# Fitting a nanobody to a Dabb family protein

The binder covers a helical surface of a Dabb family protein from Mycobacteriales, where a tyrosine and small nonpolar side chains lie among charged residues. The structures and outcomes that follow come from a structural model, so they are plausible predictions that no experiment has checked.

Target sequence: MIKHVVAFKFRSEISDLDQQYIFAALNSFPDDYPTMRNWTLAPNSSNRDDTMSHAFIVEFDTRADLDAYLTGAAHEKFVQEVWRPAVKTQIIVTLESVGSIADSE

Starting nanobody: QVQLAESGGGLVQPGGSLRLSCSASGGLSGIVLFGWYRQAPGKQRELVASILLRGGDTTNYADSVKGRFTISRDNVEKRVYLEMNNLKPEDTAVYYCNAIKGGSMYWGQGTQVTVSS

This is the structural model for those sequences.
Amino acid sequence: MIKHVVAFKFRSEISDLDQQYIFAALNSFPDDYPTMRNWTLAPNSSNRDDTMSHAFIVEFDTRADLDAYLTGAAHEKFVQEVWRPAVKTQIIVTLESVGSIADSE
Amino acid sequence: QVQLAESGGGLVQPGGSLRLSCSASGGLSGIVLFGWYRQAPGKQRELVASILLRGGDTTNYADSVKGRFTISRDNVEKRVYLEMNNLKPEDTAVYYCNAIKGGSMYWGQGTQVTVSS
């Protein structure tokens, strides 16, 4: 199980309407990428750190499924035309489950 | 792939009306979201209206056009429209149709709207 996490903040000039349009676009991804599981897009509700305003989290069964998404033409077009112009800063973390020793034994 | 084509732009006096139309190759099937963007000279492209085609037609508008512009779709003609009323000189821009299908974003070539006396 691979978890791909992107925490981000929009550039200050990006309107609320553009943000909602981009959220709708992001939330459409699971319909077009059947390898995506447990898609979550949410605002950051932390009282401790507001550096990033939002995050999305998605899971894939394999690294290959994640890589097919990340390197696909549709993804690259979205990144170049929509994401990079709108996002001021982001942190991208890809996590692999290491399993529990208790589950194995 | 989706090819988008806009029509209905032109020159109009202040207070006038125009109706922009956007067609998509292969019709509206599989399109999740349409937006109308505009770009005035020397300014960034801005979204003015959107329509979510999933779960009922949910529309949203920029504050600058709210109450004057209406986005809608026609499933028979397979088009999305932007009806623009009470036009102002500040609405002068190239208007672009935008669609999201299959995680990809598609743009039309734009149609010029000029509001001038």

Numbering is sequential along each chain rather than following an antibody scheme. Initially, the nanobody surrounds target Tyr21 with its three binding loops (CDR1, CDR2 and CDR3) and framework residues Tyr37 and Leu47. All substitutions are in the binder, and each round builds on the running best.

## Round 1

In CDR1, Phe34 grazes target Tyr21, while Arg54 in CDR2 forms a salt bridge with target Asp31. What does Phe34Val/Arg54Lys do?

Result: Predicted affinity increases, and this becomes the running best. Lysine keeps the salt bridge and valine still grazes Tyr21, so the contacts do not explain the gain.

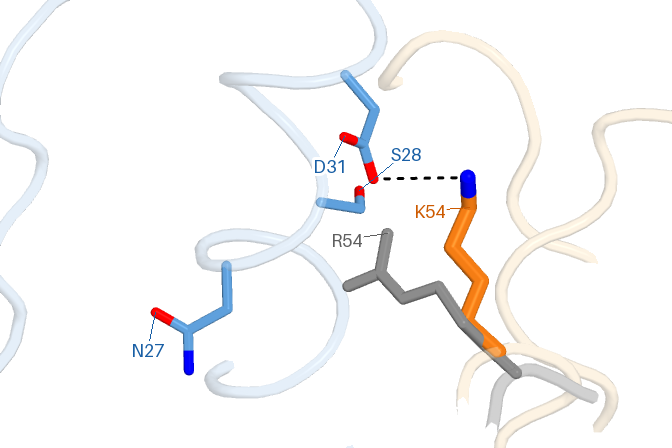
Arg54Lys near target Asn27, Ser28 and Asp31, with the old side chain gray, the new one orange and target residues blue. Each close-up shows one of several predicted models, with close polar atoms joined by dashes; the text goes by what most predictions agree on, which may be fewer bonds.

## Round 2

In CDR2, Ser50 rests against target Tyr21 and Leu52 brushes target Ala24. How does Ser50Asp/Leu52Met fare?

Result: It underperforms badly in silico, and the model cannot place the binder reliably. Burying a charge beside the aromatic ring may be costly, though methionine could also contribute.

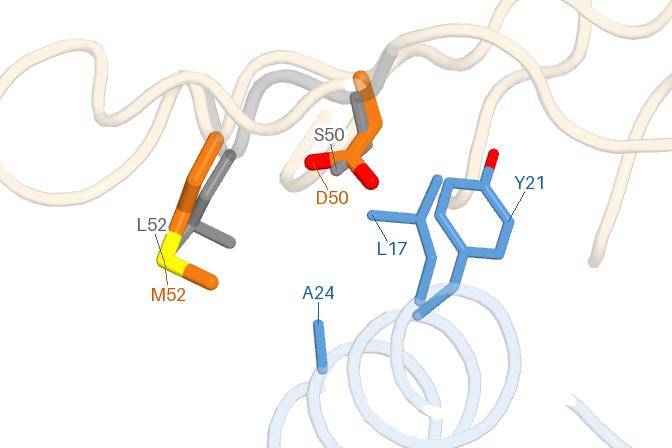
Ser50Asp/Leu52Met with target Leu17, Tyr21 and Ala24.

## Round 3

In CDR3, Ser104 contacts target Lys77, while Met105 hydrogen-bonds to it through the backbone and touches target Val82. What follows from Ser104Thr/Met105Phe?

Result: The modelled interaction gets weaker. Threonine keeps the Lys77 contact. Phenylalanine reaches target Tyr21, Ala25, Phe78 and Val82 but loses the hydrogen bond, which the extra contact may not repay.

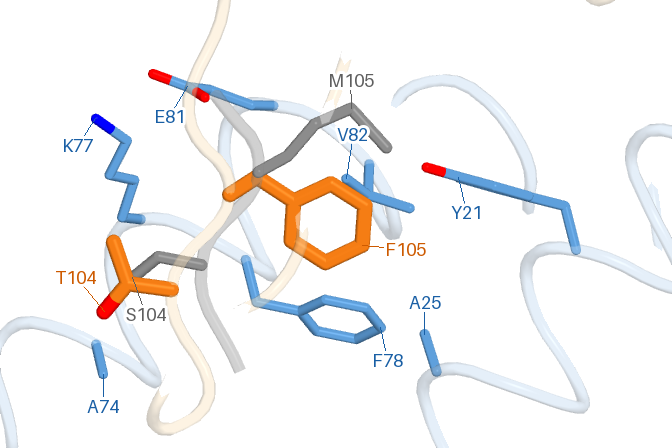
Ser104Thr/Met105Phe with target Tyr21, Ala25, Lys77, Phe78 and Val82.

## Round 4

Val32 in CDR1 lies against target Ser28, and Ser104 against target Lys77. What happens when Val32Arg/Ser104Glu introduces charges?

Result: The calculation disfavors the pair. Arg32 forms a salt bridge with target Asp31 and Glu104 with Lys77, while binder Tyr37 loses its hydrogen bond to target Asp18. Exposed salt bridges may gain little, since water already solvates both partners.

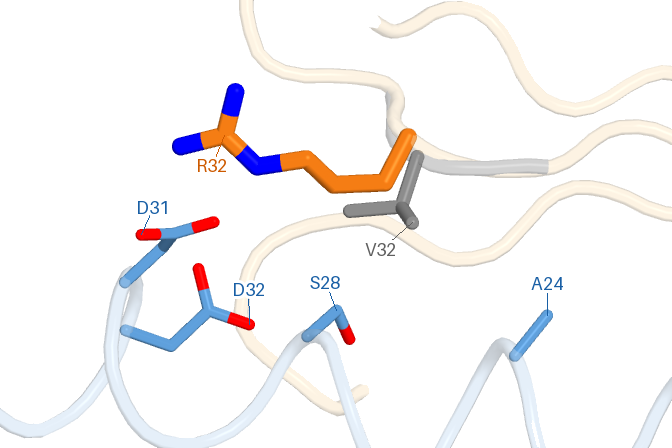
Val32Arg with target Ser28, Asp31 and Asp32.

## Round 5

Leu52 makes only glancing contact with target Ala24. What is the effect of Leu52Pro?

Result: Predicted affinity decreases. Proline has no lasting target contact, and Tyr37's hydrogen bond to target Asp18 disappears. Proline's constrained backbone may distort CDR2.

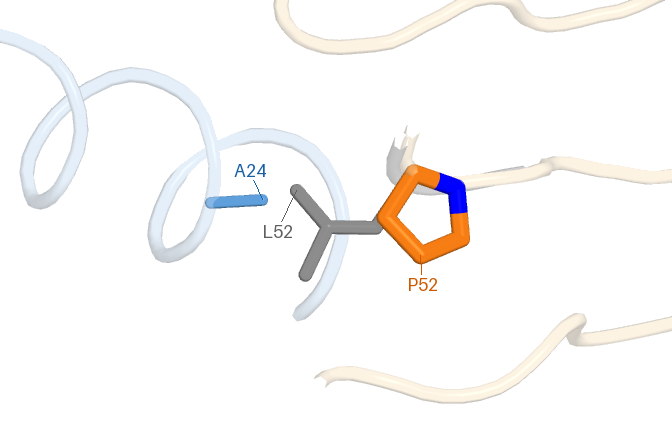
Leu52Pro with target Ala24.

## Round 6

In CDR3, Ile100 sits against target Tyr21 and Ala25, and Tyr106 skims target Lys77. How does Ile100Val/Tyr106Ser compare?

Result: The modelled interaction is about as strong as before, and the running best stays. Both positions keep their contacts while others rearrange. Valine probably preserves enough of isoleucine's nonpolar surface.

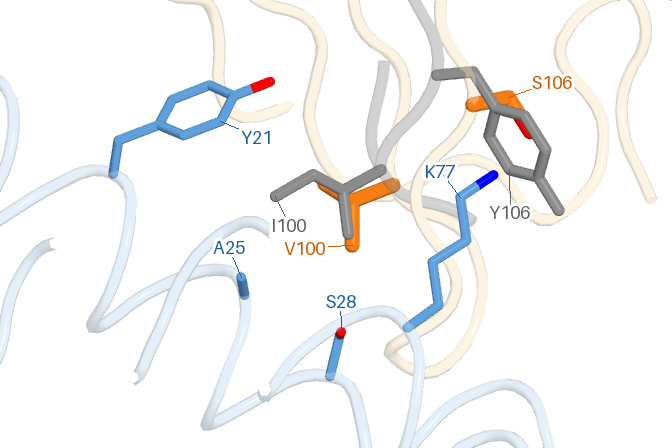
Ile100Val/Tyr106Ser with target Tyr21, Ala25 and Lys77.

## Round 7

Leu33 in CDR1 touches target Tyr21, Ala24 and Ala25, while Tyr106 lies at the edge of target Lys77. What comes of Leu33Arg/Tyr106Trp?

Result: This is expected to be a much weaker binder, with no dependable placement on the target. A long, charged arginine probably suits that nonpolar patch poorly, although tryptophan's role cannot be separated.

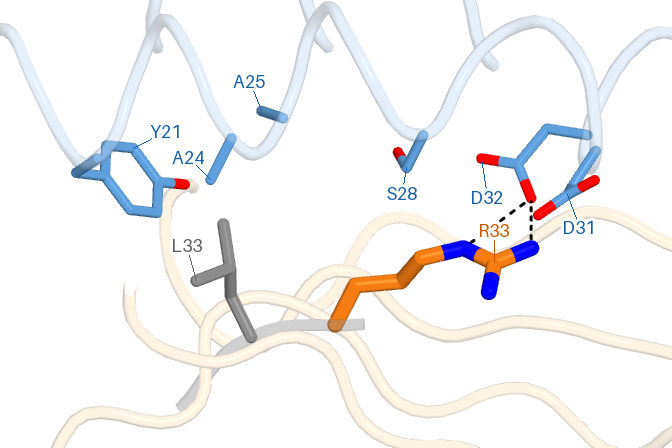
Leu33Arg with target Tyr21, Ala24 and Ala25.

## Round 8

Ile100 contacts target Tyr21 and Ala25, and Gly102 in CDR3 grazes target Asp32 and Ala74. What does the added bulk of Ile100Phe/Gly102Val do?

Result: Predicted affinity is essentially unchanged, so neither substitution is kept. Phenylalanine extends to target Phe78 and Val82, and valine settles against Asp32. There seems to be room for both, but no net benefit.

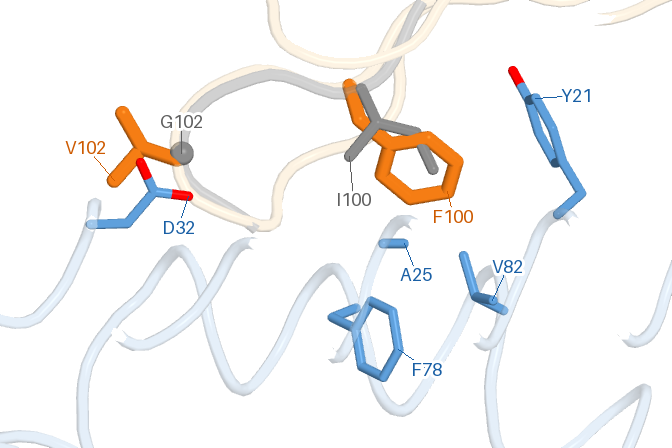
Ile100Phe/Gly102Val with target Tyr21, Ala25, Asp32, Phe78 and Val82.

## Round 9

Met105 touches target Val82 and makes a backbone hydrogen bond to target Lys77. How does Met105Leu perform?

Result: It underperforms in silico. Leucine keeps the bond but trades Val82 for target Glu81. New hydrogen bonds form elsewhere, yet binder Gly35 and Ser50 lose their hold on target Tyr21, suggesting that leucine shifts the binder unfavorably.

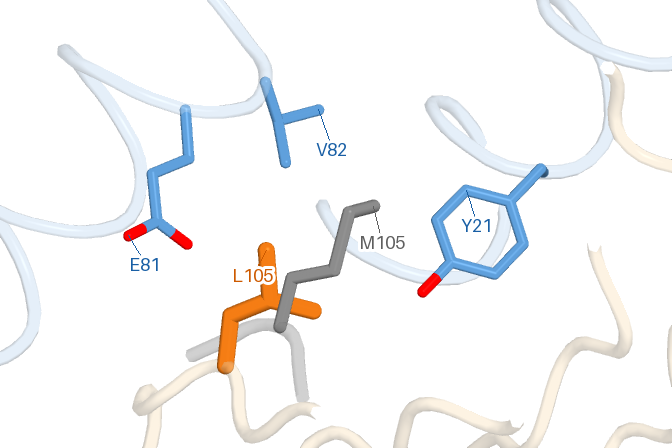
Met105Leu with target Tyr21, Glu81 and Val82.

## Round 10

The backbone of Gly35 in CDR1 hydrogen-bonds to target Tyr21, and Ile100 touches Tyr21 and Ala25. What about Gly35Glu/Ile100Phe?

Result: The calculation strongly disfavors it and finds no trustworthy arrangement. Phe100 was tolerated in round 8, so the likelier cause is glutamate, which may crowd the tyrosine with a charged side chain.

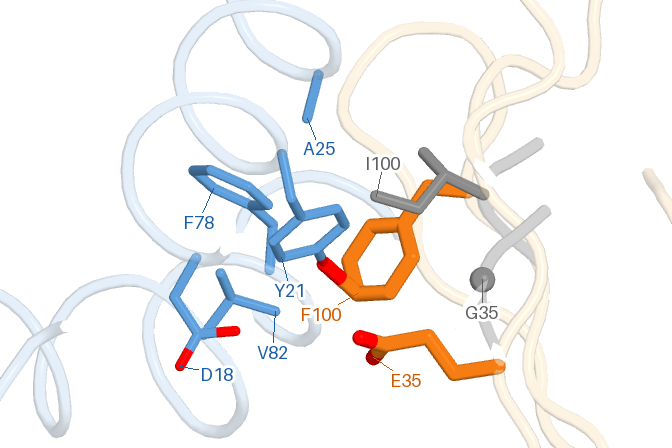
Gly35Glu/Ile100Phe with target Asp18, Tyr21, Ala25, Phe78 and Val82.

## Round 11

Leu33 covers target Tyr21, Ala24 and Ala25. What happens with Leu33Ala?

Result: Predicted affinity increases sharply, making this the running best. Alanine touches only Tyr21, but binder Ile100 now reaches Ala24 and Tyr37 meets Tyr21. Binder Gly103 switches its backbone hydrogen bond from target Asp32 to Ser28, and Tyr37's bond to target Asp18 is lost. Removing bulk probably lets the surrounding residues seat better.

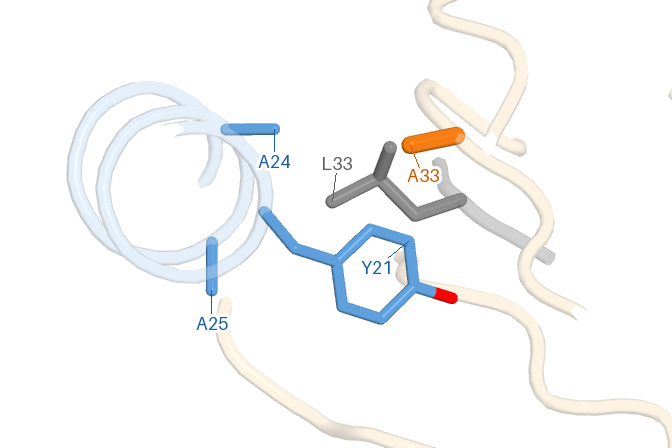
Leu33Ala with target Tyr21, Ala24 and Ala25.

## Round 12

Gly102 now skims target Ser28, Phe29, Asp32 and Ala74. How does Gly102Ser change things?

Result: The design is expected to be a weaker binder. Serine touches Asp32 and hydrogen-bonds to it, and binder Met105 regains its backbone bond to target Lys77. These added contacts leave the decline unexplained.

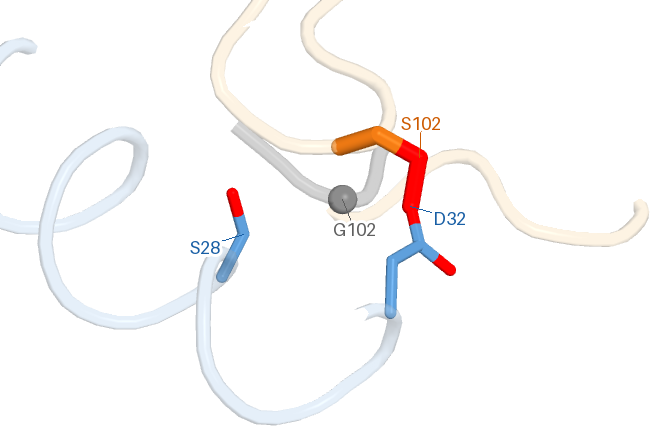
Gly102Ser with target Ser28 and Asp32.

## Round 13

Val32 meets target Ser28, and Met105 now touches target Tyr21 and Val82. Where does Val32Asn/Met105Phe lead?

Result: It performs about equally in silico and is not adopted. Asparagine adds a hydrogen bond to target Asp31, and phenylalanine adds contact with target Ala25. The substitutions may each be neutral, or may offset each other.

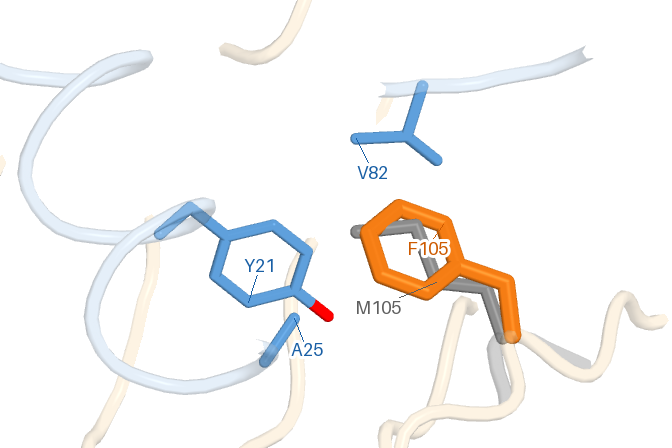
Met105Phe with target Tyr21, Ala25 and Val82.

## Round 14

Val34 grazes target Tyr21, while Ile100 spans target Tyr21, Ala24 and Ala25. What does Val34Ile/Ile100Asn do?

Result: The modelled interaction gets much weaker. Ile34 behaves like valine at the interface, but Asn100 retains only Ala25. Placing a polar amide on this nonpolar patch is the likelier problem.

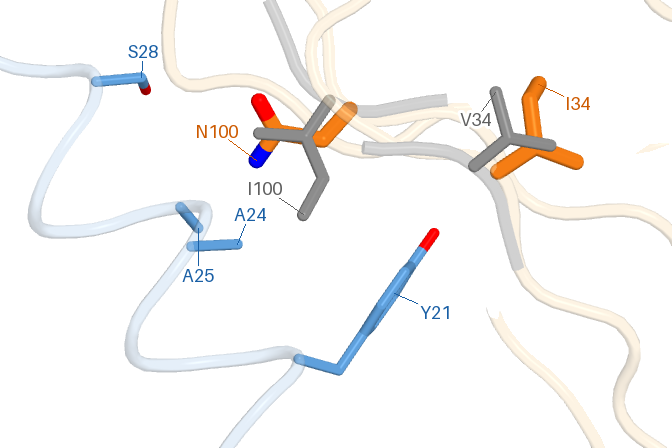
Val34Ile/Ile100Asn with target Tyr21, Ala24 and Ala25.

## Round 15

Ile100 lies across target Tyr21, Ala24 and Ala25, and Gly102 passes close to target Asp32. How does Ile100Thr/Gly102Ala fare?

Result: Predicted affinity decreases steeply. Alanine touches Asp32 and bonds to it through the backbone, while threonine keeps only Ala25. Similarly shaped valine was tolerated in round 6, which hints that polarity hurts at position 100, though Ala102 may share responsibility.

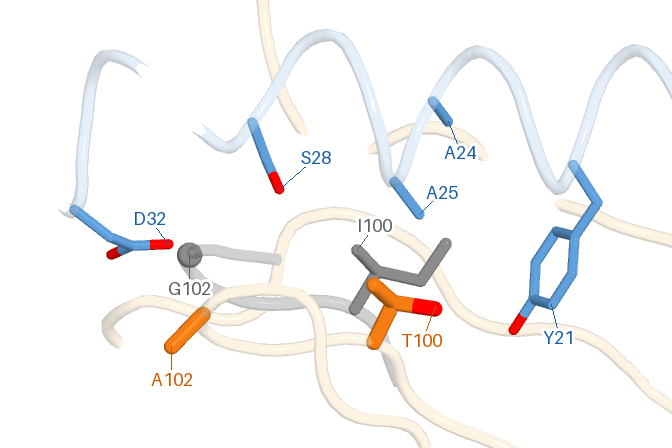
Ile100Thr/Gly102Ala with target Tyr21, Ala24, Ala25 and Asp32.

## Round 16

Asn98 in CDR3 lies against target Tyr21 and makes side-chain and backbone hydrogen bonds to it, while Ser104 brushes target Ala74. What follows from Asn98Thr/Ser104Ile?

Result: The pair underperforms by a wide margin in silico. Threonine keeps the bonds but loses the close packing, and isoleucine contacts Ala74 and target Lys77. Asparagine's shape may matter alongside its bonding, though neither substitution is tested alone.

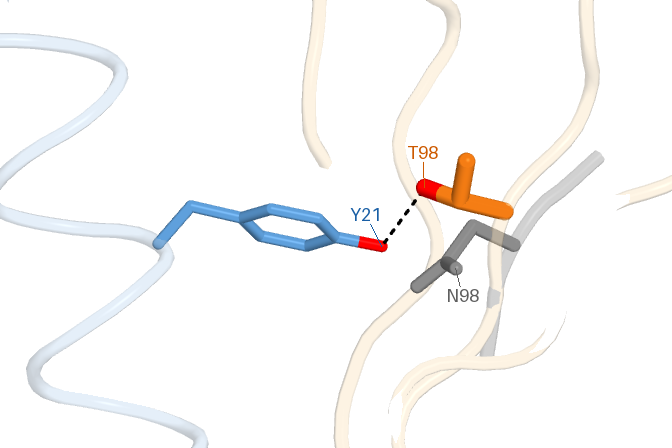
Asn98Thr with target Tyr21.

## Round 17

Val32 rests on target Ser28, and Ser104 lightly touches target Ala74. What is the effect of Val32His/Ser104Thr?

Result: The calculation favors the pair, which becomes the running best. Histidine spreads over target Ala24, Asn27 and Ser28, threonine still just brushes Ala74, and binder Ala33 loses contact with target Tyr21. The ring's broader coverage may help, but the credit cannot be divided.

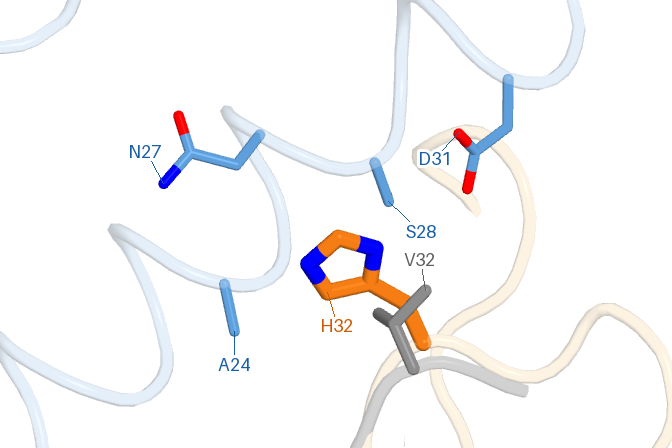
Val32His with target Ala24, Asn27, Ser28 and Asp31.

## Round 18

Asn98 hydrogen-bonds to target Tyr21, and Gly102 skims target Ser28, Phe29, Asp32 and Ala74. What comes of Asn98Leu/Gly102Asp?

Result: A far weaker binder is expected, and its position on the target is uncertain. Leucine cannot make asparagine's side-chain hydrogen bond, and aspartate may repel Asp32. Either could be responsible.

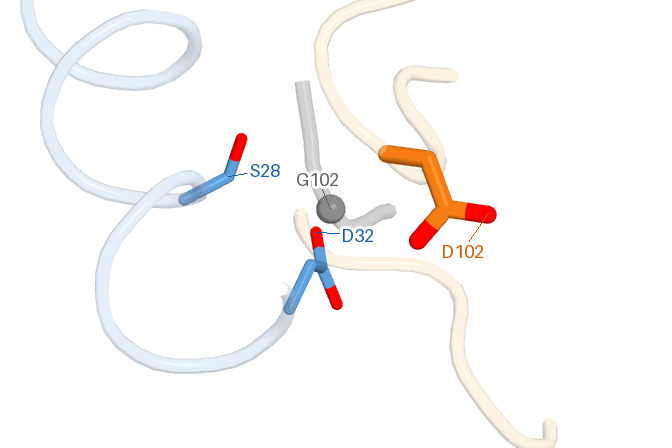
Gly102Asp with target Ser28 and Asp32.

## What this target wants

The overall best design comes from round 17 and carries Val32His/Leu33Ala/Phe34Val/Arg54Lys/Ser104Thr. It far outperforms the starting nanobody in silico, and the model is confident of its interface.

Final nanobody: QVQLAESGGGLVQPGGSLRLSCSASGGLSGIHAVGWYRQAPGKQRELVASILLKGGDTTNYADSVKGRFTISRDNVEKRVYLEMNNLKPEDTAVYYCNAIKGGTMYWGQGTQVTVSS

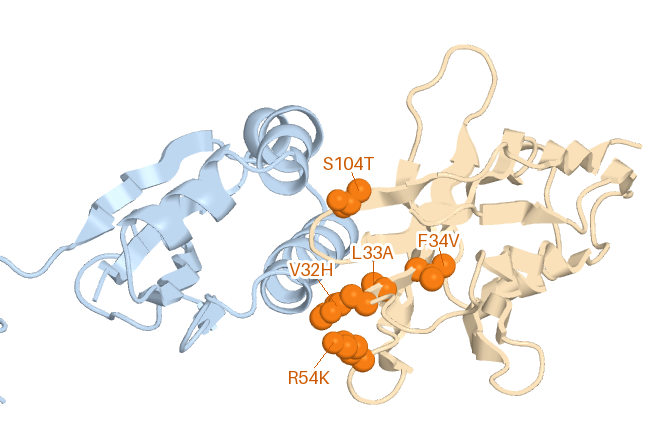
The final complex, with the target pale blue, the binder pale orange and side chains that differ from the start shown as orange spheres.

The predictions favor a close fit around target Tyr21. Binder Gly35 and Asn98 supply hydrogen bonds, while Tyr37, Leu47, Ser50, Ile100 and Met105 enclose it. Position 100 appears to need a nonpolar side chain for target Tyr21, Ala24 and Ala25, and methionine at 105 is preferred to leucine. The clearest single gain comes from a small alanine at 33.

Around this core, the favored design has His32 against target Ala24, Asn27 and Ser28, the Gly103 backbone bonded to Ser28, and a positive side chain at 54 paired with target Asp31. No replacement tried improves on Gly102, although valine is tolerated alongside Phe100.

The calculations argue against proline at 52 and serine at 102. More tentatively, since the evidence comes from paired substitutions, they discourage charges at 33, 35, 50 and 102, polar residues at 100, and replacing Asn98. Extra hydrogen bonds or salt bridges at the rim do not by themselves promise higher predicted affinity.